Substitutions in a nanobody against the Gimesia carbon storage regulator

The target was the carbon storage regulator from Gimesia, possibly a single domain of it: MFVISRKTNESVFINELEVTVGWIRFNKVQLIIGFDDEIAPLEDILYESTKMEIGDEISIIAVHITKDKVRLGIDAPRGTRIDRSKGPES

The starting binder was a 123-residue nanobody: QVQLVESGGGLVQAGGSLRLSCAASGATFELPIMTWFRQAPGKEREFVAAVNMEDGSTTYLPSVKGRFTISRDNAKNTVYLQMSSLKPEDTAVYYCGGIFLKRGVTPIIRFYWGQGTQVTVSS

Here is the predicted structure of the unmutated complex.
């Protein structure tokens, strides 16, 4: 499991998938999931200690939520690129 | 499980029109986004159009804006691609795609693709 803390409007990239933290509230956080530059992103709410499944192989857990940030746990296959910034365009 | 089935492809002369259909079947809960992609021989797959099934907003590949129109029929779980002013460069296999979102305590996002329908534009 890869672990990273993000504030509102900060992103983590899972290969080409962009996960952005939206608003943060007590015990829940808005996640904004971007798939393609041309496609409007999806958004949903993730509760603390719960997980979101993305495709068959990726899950994101809101490990801990504070007033101003969320600690995300990311499970993904070996070799998955996980980064704070969009990598070199392939 | 969701299945996507494209239809409406064929051979058409340049300047002509075709209407593609993509019907979603099976466990068709919520498909908030449906898309069209295309792939010509020897080229990478290319995004063509997307529609948000909830609010009807659309996005297009710049080279097809004004010529292609994506639309929806939520009652039939079907998306259409009306193609006009077709060019030989539009020749490709056209694929329908869908993004499934189940909201709730454990949100689930899934991706579905059809098998494609051939569009051939002769000059």
């Amino acid at each position: 499991m890869f672990v990273i803390s993000r504030k509102t409007n900060e992103s983590v990239f899972i290969n080409e998938l962009e996960v952005t933290v939206g608003w943060i509230r007590f015990n829940k956080v808005q996640l904004i999931i971007g798939f393609d530059d041309e496609i409007a992103p999806l958004e949903d709410i993730l509760y603390e200690s719960t997980k979101m499944e993305i495709g068959d192989e990726i899950s994101i857990i809101a490990v801990h939520i504070t007033k101003d940030k969320v600690r995300l746990g990311i499970d993904a296959p070996r070799g998955t690129r996980i980064d704070r910034s969009k990598g070199p365009e392939s | 499980q969701v299945q996507l089935v494209e239809s409406g492809g064929g051979l058409v002369q340049a300047g002509g029109s075709l209407r593609l259909s993509c019907a979603a079947s099976g466990a068709t809960f919520e498909l908030p986004i449906m898309t069209w992609f295309r792939q010509a021989p020897g080229k990478e797959r290319e995004f063509v159009a997307a529609v948000n099934m909830e609010d009807g907003s659309t996005t297009y590949l710049p080279s097809v804006k004004g010529r292609f129109t994506i639309s929806r029929d939520n009652a039939k779980n079907t998306v259409y691609l009306q193609m006009s002013s077709l060019k030989p460069e539009d020749t490709a296999v056209y694929y329908c795609g869908g993004i499934f979102l189940k909201r709730g305590v454990t949100p689930i996002i899934r991706f579905y693709w059809g098998q494609g329908t051939q569009v051939t534009v002769s000059s």

Residues are numbered sequentially along each chain, without an antibody numbering scheme. All structures and binding effects here were computed, and none was measured in a laboratory.

The site comprised the target's strand residues I33, L42 to L46 and T50 to I54, with loop residues F35, E38 to P41, G55 and D56. The binder's CDR3 paired backbone to backbone with target E53 and G55, laying hydrophobic side chains against F35 and I54 and arginines beside D44, E53 and D56. CDR1, CDR2 and the framework met the target between E38 and L42. Each mutant was made from the best design so far and compared with it.

1. With P107A in CDR3, predicted affinity went down. The proline had rested against target D44, L46 and M52. Alanine kept M52 and the backbone bond to E53, even adding one to K51, but lost D44 and L46. The ring probably both filled this space and held the loop in shape. Proline stayed.

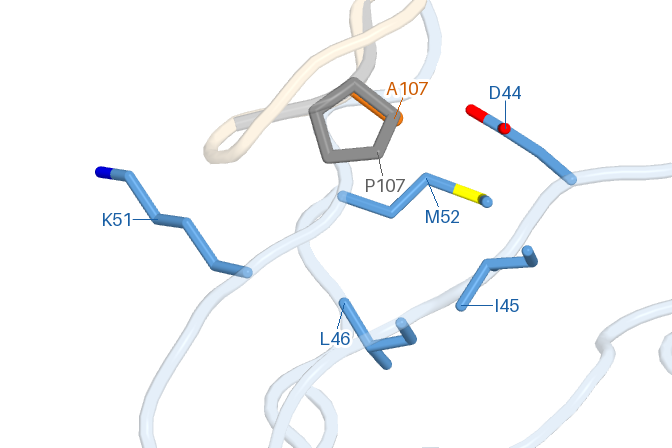
P107A near target D44, L46 and M52, with the old side chain gray, the new one orange and target residues blue. Each close-up shows one of several predicted models, with close polar atoms joined by dashes; the text follows the consensus of the predictions, so the two can differ.

2. After A50I in CDR2 and I99E in CDR3, the binder showed a large predicted loss of affinity, and both were dropped. Binder A50 had grazed target I39, and I99 had leaned on target F35. The mutant could not be placed reliably. A carboxylate against an aromatic ring would be costly, but crowding at position 50 could also have contributed.

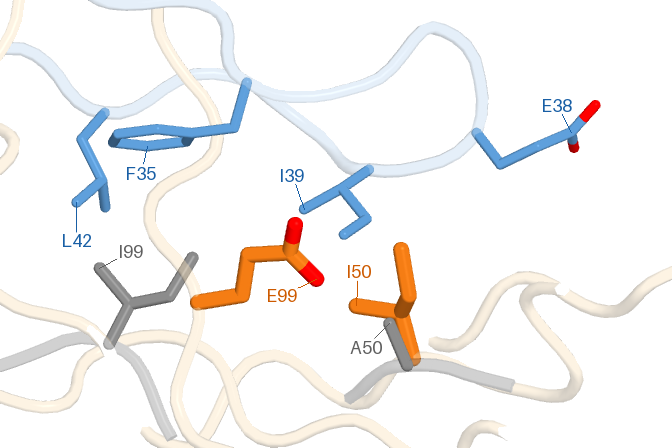
I99E and A50I laid onto the earlier design's pose, near target F35 and I39.

3. Once L31N and P32A were made in CDR1, binding was expected to increase, and both were carried forward. Position 31 had no steady contact either way, and alanine only brushed target L42, where proline had sat firmly. However, binder L101 gained target D44 and binder T106 gained target E53. The loops may have settled differently, though neither substitution can be credited separately.

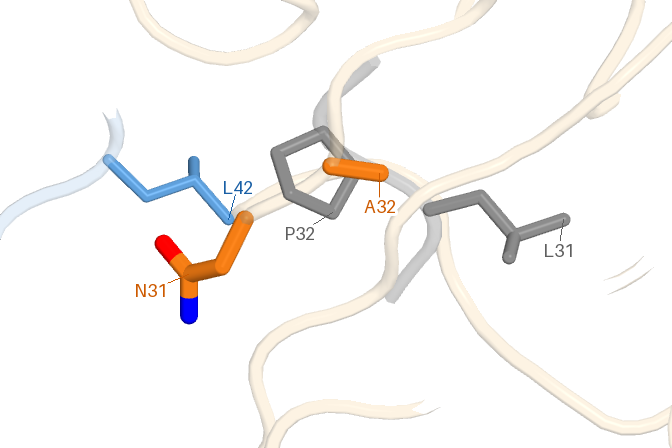
P32A and L31N beside target L42.

4. The I33Y mutant, in CDR1, was predicted to bind less tightly and was set aside. Tyrosine kept the isoleucine's contacts with target I39 and L42 and added a hydrogen bond to the A40 backbone. Yet binder T35, L101 and T106 lost target I39, D44 and E53, respectively, suggesting that the bulkier ring disturbed the surrounding fit.

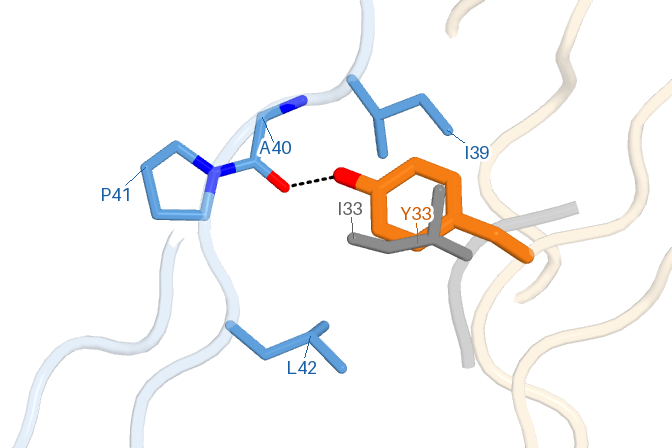
I33Y among target I39, A40 and L42.

5. P107N gave a weaker predicted binder and was not kept. Asparagine hydrogen-bonded to target D44 and the I45 backbone but gave up M52, while binder R103 lost its packing against D44. As with alanine, extra hydrogen bonding apparently could not replace the proline's nonpolar, rigid ring.

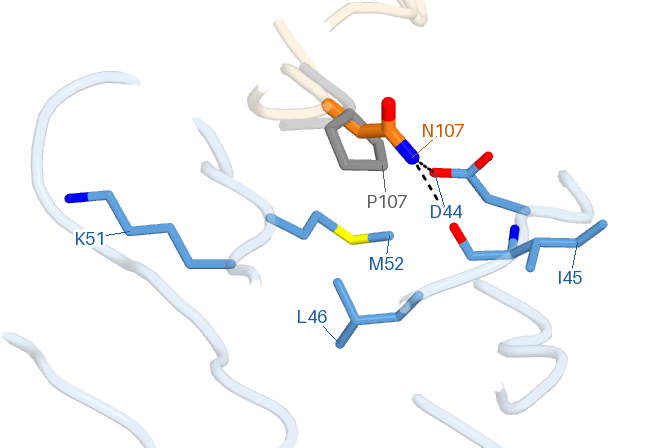
P107N near target D44, I45 and M52.

6. Introducing R103K in CDR3 increased predicted affinity, and the lysine was retained. Like arginine, it lay against target D44 and bonded to the E43 backbone, but its salt bridge went to E43 instead of D44. Binder N52 also gained contact with target I39 and a hydrogen bond to the A40 backbone, although some other contacts around E38 and I39 lapsed. The slimmer cation may have suited this acidic patch better.

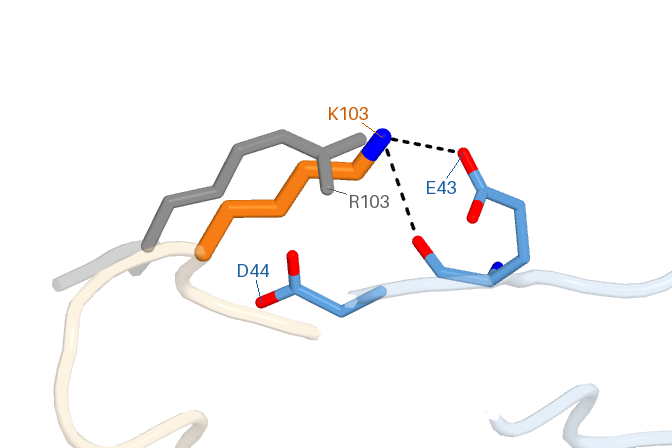
R103K beside target E43 and D44.

7. With V51D and T59S in CDR2, plus G104E and T106P in CDR3, predicted affinity fell sharply, and all were discarded. Binder position 51 lost its light touch on target I39, and S59 lost target D36 and bonded to the backbone of E38 instead of its side chain. Binder E104 lost the glycine's backbone bond to target D44, while P106 left E53 and only grazed K51. An acid beside D44 plausibly hurt, but no single cause was isolated.

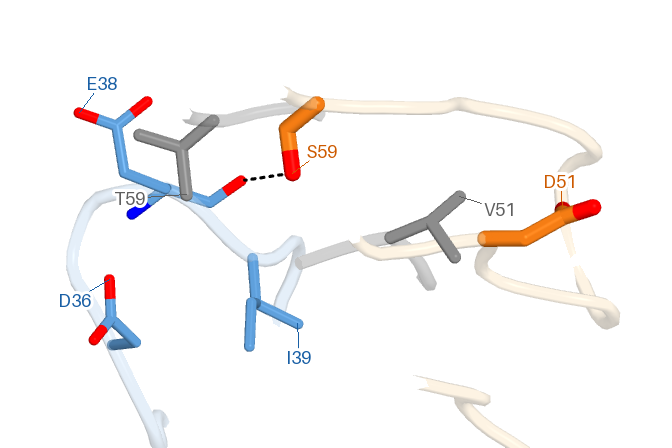
T59S and V51D near target D36, E38 and I39.

8. After N52Y in CDR2 and P107L, the binder showed a large predicted loss of affinity, and neither was kept. Binder N52 had hydrogen-bonded to the backbone of target A40 and P41, and P107 had fitted against target D44 and M52. With no dependable model of the complex, crowding by either larger side chain remained only a possibility.

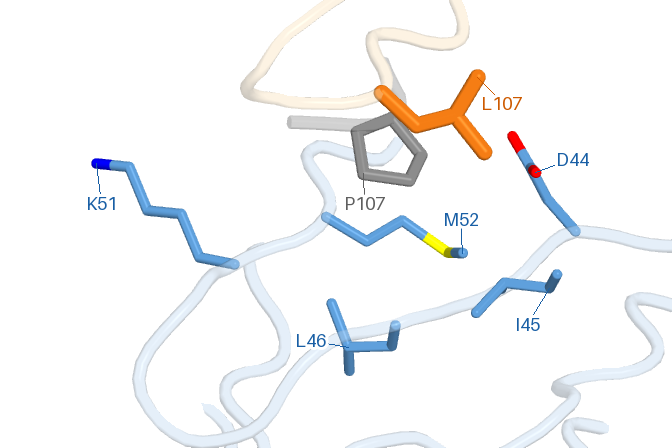
P107L near target D44, L46 and M52.

9. Once A32G and N52L were made, binding was expected to decrease greatly, so both were dropped. Glycine lost the alanine's slight contact with target L42. Leucine, lacking an amide, could not bond to the target backbone at A40 and P41 and merely brushed L42; binder S57 also lost its bond to A40. This suggested a need for a polar group at binder position 52, although the glycine could also have loosened CDR1.

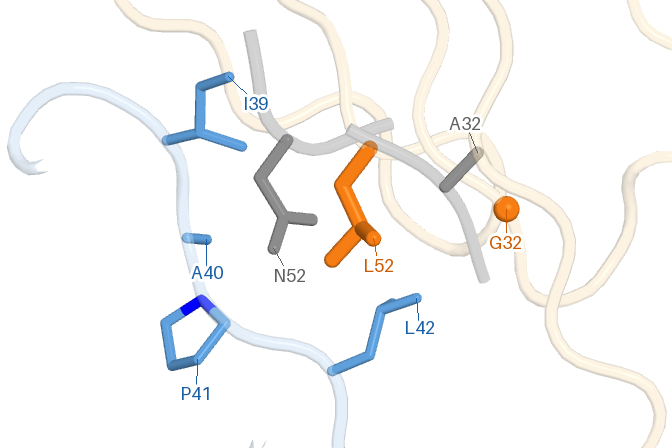
N52L and A32G near target A40, P41 and L42.

10. The mutant combining I33Y and T59Q was predicted to bind far less tightly and was discarded. Binder I33 had touched target F35 and L42, while T59 had met target D36 and hydrogen-bonded to E38. No trustworthy arrangement emerged. Tyrosine had already been unfavorable alone, and the longer glutamine may have compounded that.

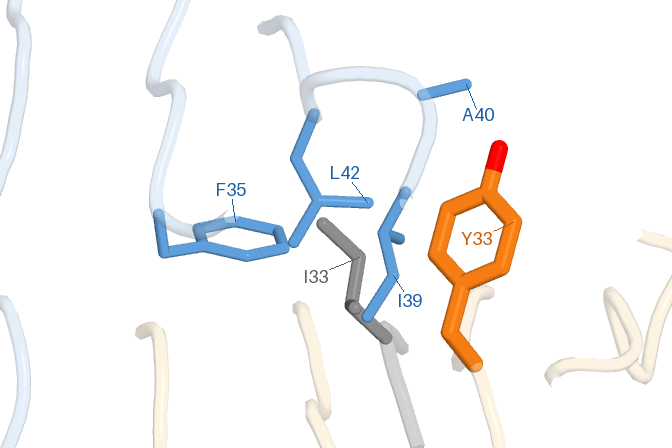
I33Y among target F35, I39 and L42.

11. The D55S mutant, in CDR2, was about the same in predicted binding and was not adopted. Aspartate and serine each only grazed target A40, so the charge at this peripheral position seemed to matter little.

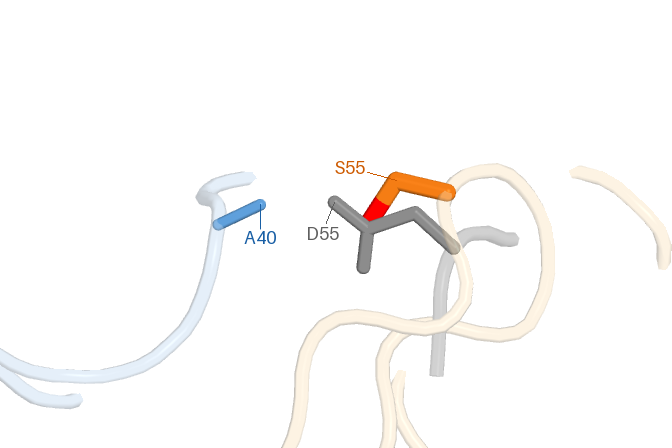
D55S beside target A40.

12. Introducing I99R and P107I greatly decreased predicted affinity, and both were dropped. The complex could not be modelled with confidence. Arginine put a charge where isoleucine had met target F35, and the proline against target D44 and M52 was again removed. Either could have been responsible.

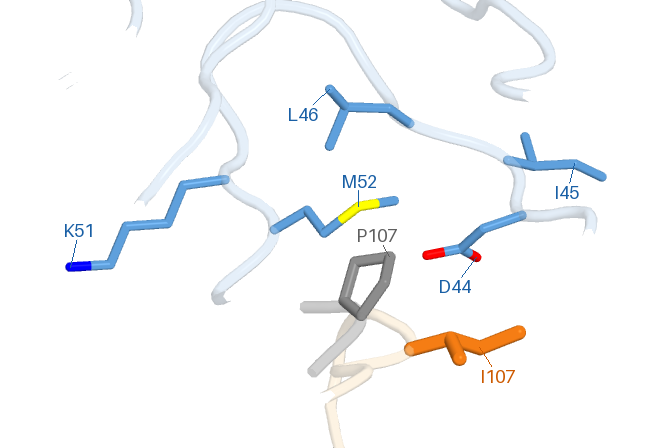
P107I near target D44, L46 and M52.

13. With E30D in CDR1, predicted affinity stayed level, and glutamate remained. Neither acid made steady contact with the target, so shortening the side chain had little to disturb.

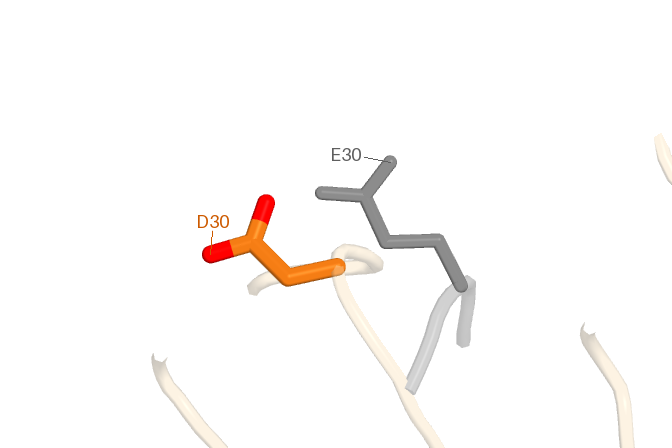
E30D, with no target residue close enough to be drawn.

14. After T35I in CDR1, M53L and D55S in CDR2, and T106E in CDR3, the binder showed a predicted gain in affinity, and all were carried forward. Binder position 35 lost contact with target F35, position 53 stayed clear of the target, and position 55 still grazed A40. Binder E106 left target E53 but stayed against K51, where opposite charges could help, although no salt bridge appeared. Binder I33 and A50 gained target I39 as N52 lost it. D55S had been neutral alone, and the gain could not be assigned to any one substitution.

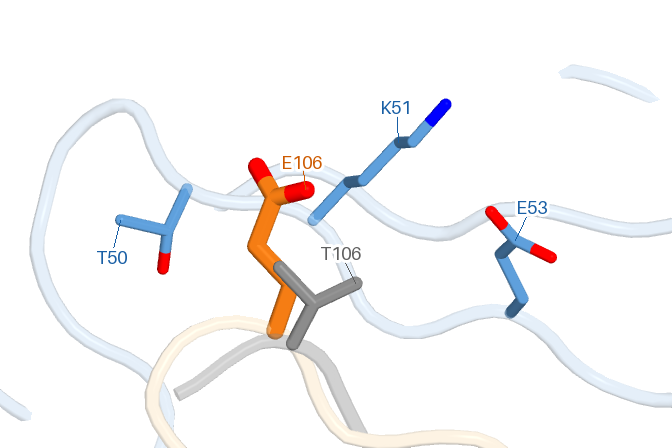
T106E near target T50, K51 and E53.

15. Once L101I was made in CDR3, binding was expected to decrease greatly, and leucine stayed. It had spanned target L42 and D44, whereas isoleucine reached only L42, and binder N52 lost its packing against target A40. Branching nearer the backbone probably spoiled the fit, though these modest changes hardly explained so large a drop.

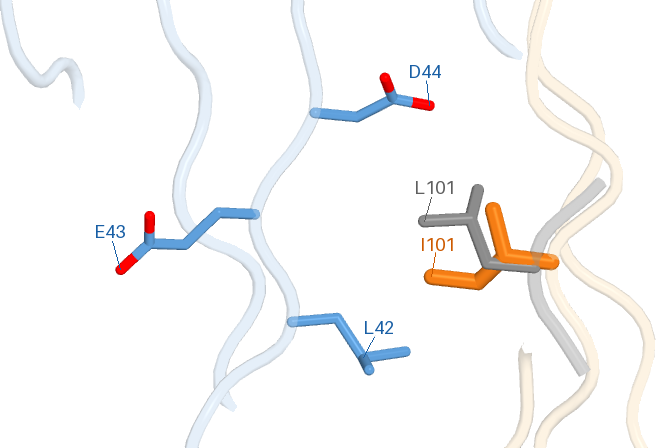
L101I beside target L42 and D44.

16. The K103R and I109F mutant was predicted to bind far less tightly and was set aside. It had no reliable placement. Binder K103 had by then only rested against target D44, while I109 in CDR3 nestled among target I33, F35 and I54. Phenylalanine may have overfilled that pocket, but the restored arginine had also been less favorable earlier.

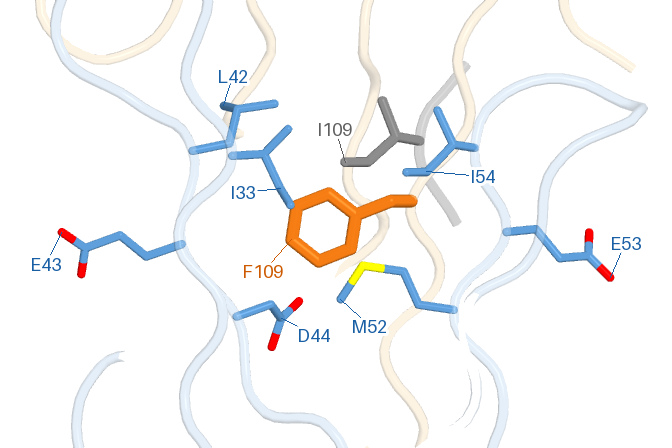
I109F near target I33, M52 and I54.

17. I109V gave a weaker predicted binder, so isoleucine stayed. Valine preserved the backbone pairing with target E53 and G55 and the contacts with F35 and I54, but no longer reached target I33. The missing carbon probably left the pocket underfilled.

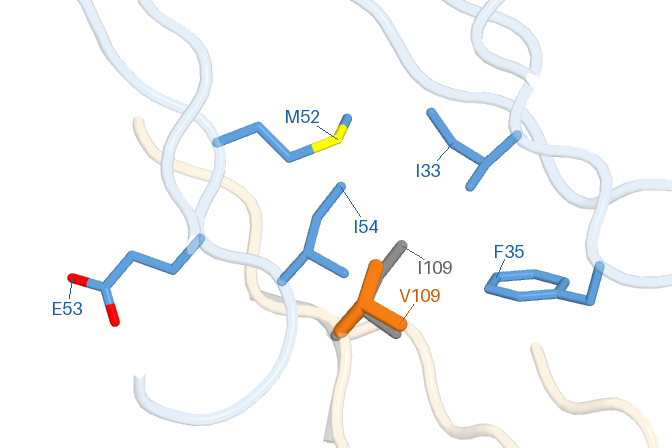
I109V among target I33, F35 and I54.

18. Introducing A32F, I33G, P107R and R110D greatly decreased predicted affinity, and none was kept. No credible complex was obtained. The substitutions added bulk near target L42, removed the side chain touching target F35, I39 and L42, and replaced the proline. They also put an acid where binder R110 had formed salt bridges with target E53 and D56. Any could have contributed.

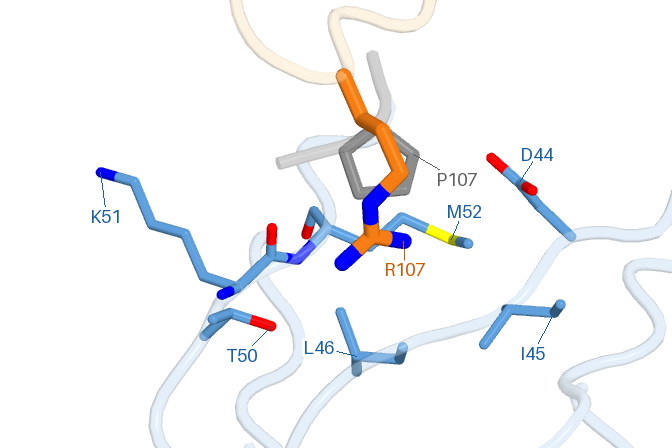
P107R laid onto the earlier design's pose, near target D44, L46 and M52.

19. With F111I in CDR3, predicted affinity went down, and phenylalanine stayed. Its ring had covered target F35, I54 and G55, whereas isoleucine touched L17 instead. Binder I33 and I109 also lost target F35, although binder I35 and F37 gained it. The broad ring seemed to organize this hydrophobic cluster.

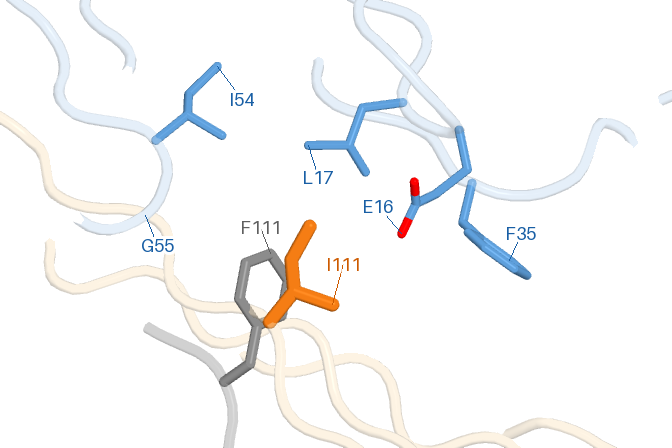
F111I near target L17, F35, I54 and G55.

The best design overall was mutant 14, carrying L31N, P32A, T35I, M53L, D55S, R103K and T106E. It had a confidently modelled interface and was predicted to bind far better than the start: QVQLVESGGGLVQAGGSLRLSCAASGATFENAIMIWFRQAPGKEREFVAAVNLESGSTTYLPSVKGRFTISRDNAKNTVYLQMSSLKPEDTAVYYCGGIFLKKGVEPIIRFYWGQGTQVTVSS

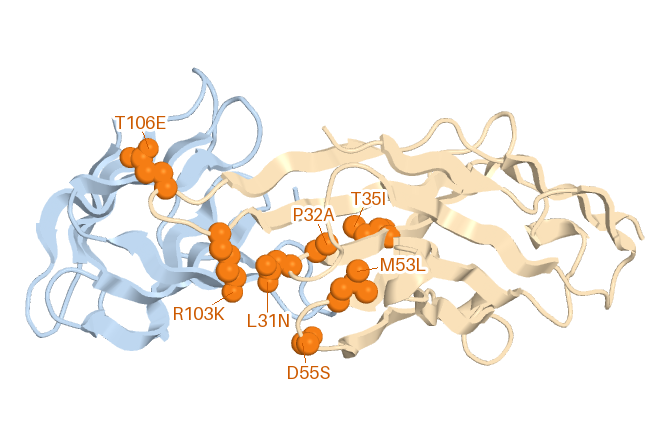
The final complex, with the target pale blue, the binder pale orange and side chains that differ from the start as orange spheres.

For this target, the predictions favored a CDR3 paired with the backbone of target E53 and G55 and anchored by closely fitted nonpolar side chains. That meant binder I109 among target I33, F35 and I54, F111 over F35 and I54, P107 against D44 and M52, and L101 across L42 and D44. In CDR1, isoleucine suited position 33, against target F35, I39 and L42. Lysine was preferred to arginine at binder position 103, beside the target's acidic E43 and D44.

Evidence from combined substitutions, and so less certain, favored a nonpolar binder residue 99 at target F35, N52 bonding to the target's A40 and P41 backbone, T59 at target E38, and R110 facing target E53 and D56. Binder positions 30 and 55 tolerated the small changes tried. The predictions argued against replacing P107, putting charge against target F35, or altering the size or branching of the hydrophobic anchors, even when doing so added a hydrogen bond.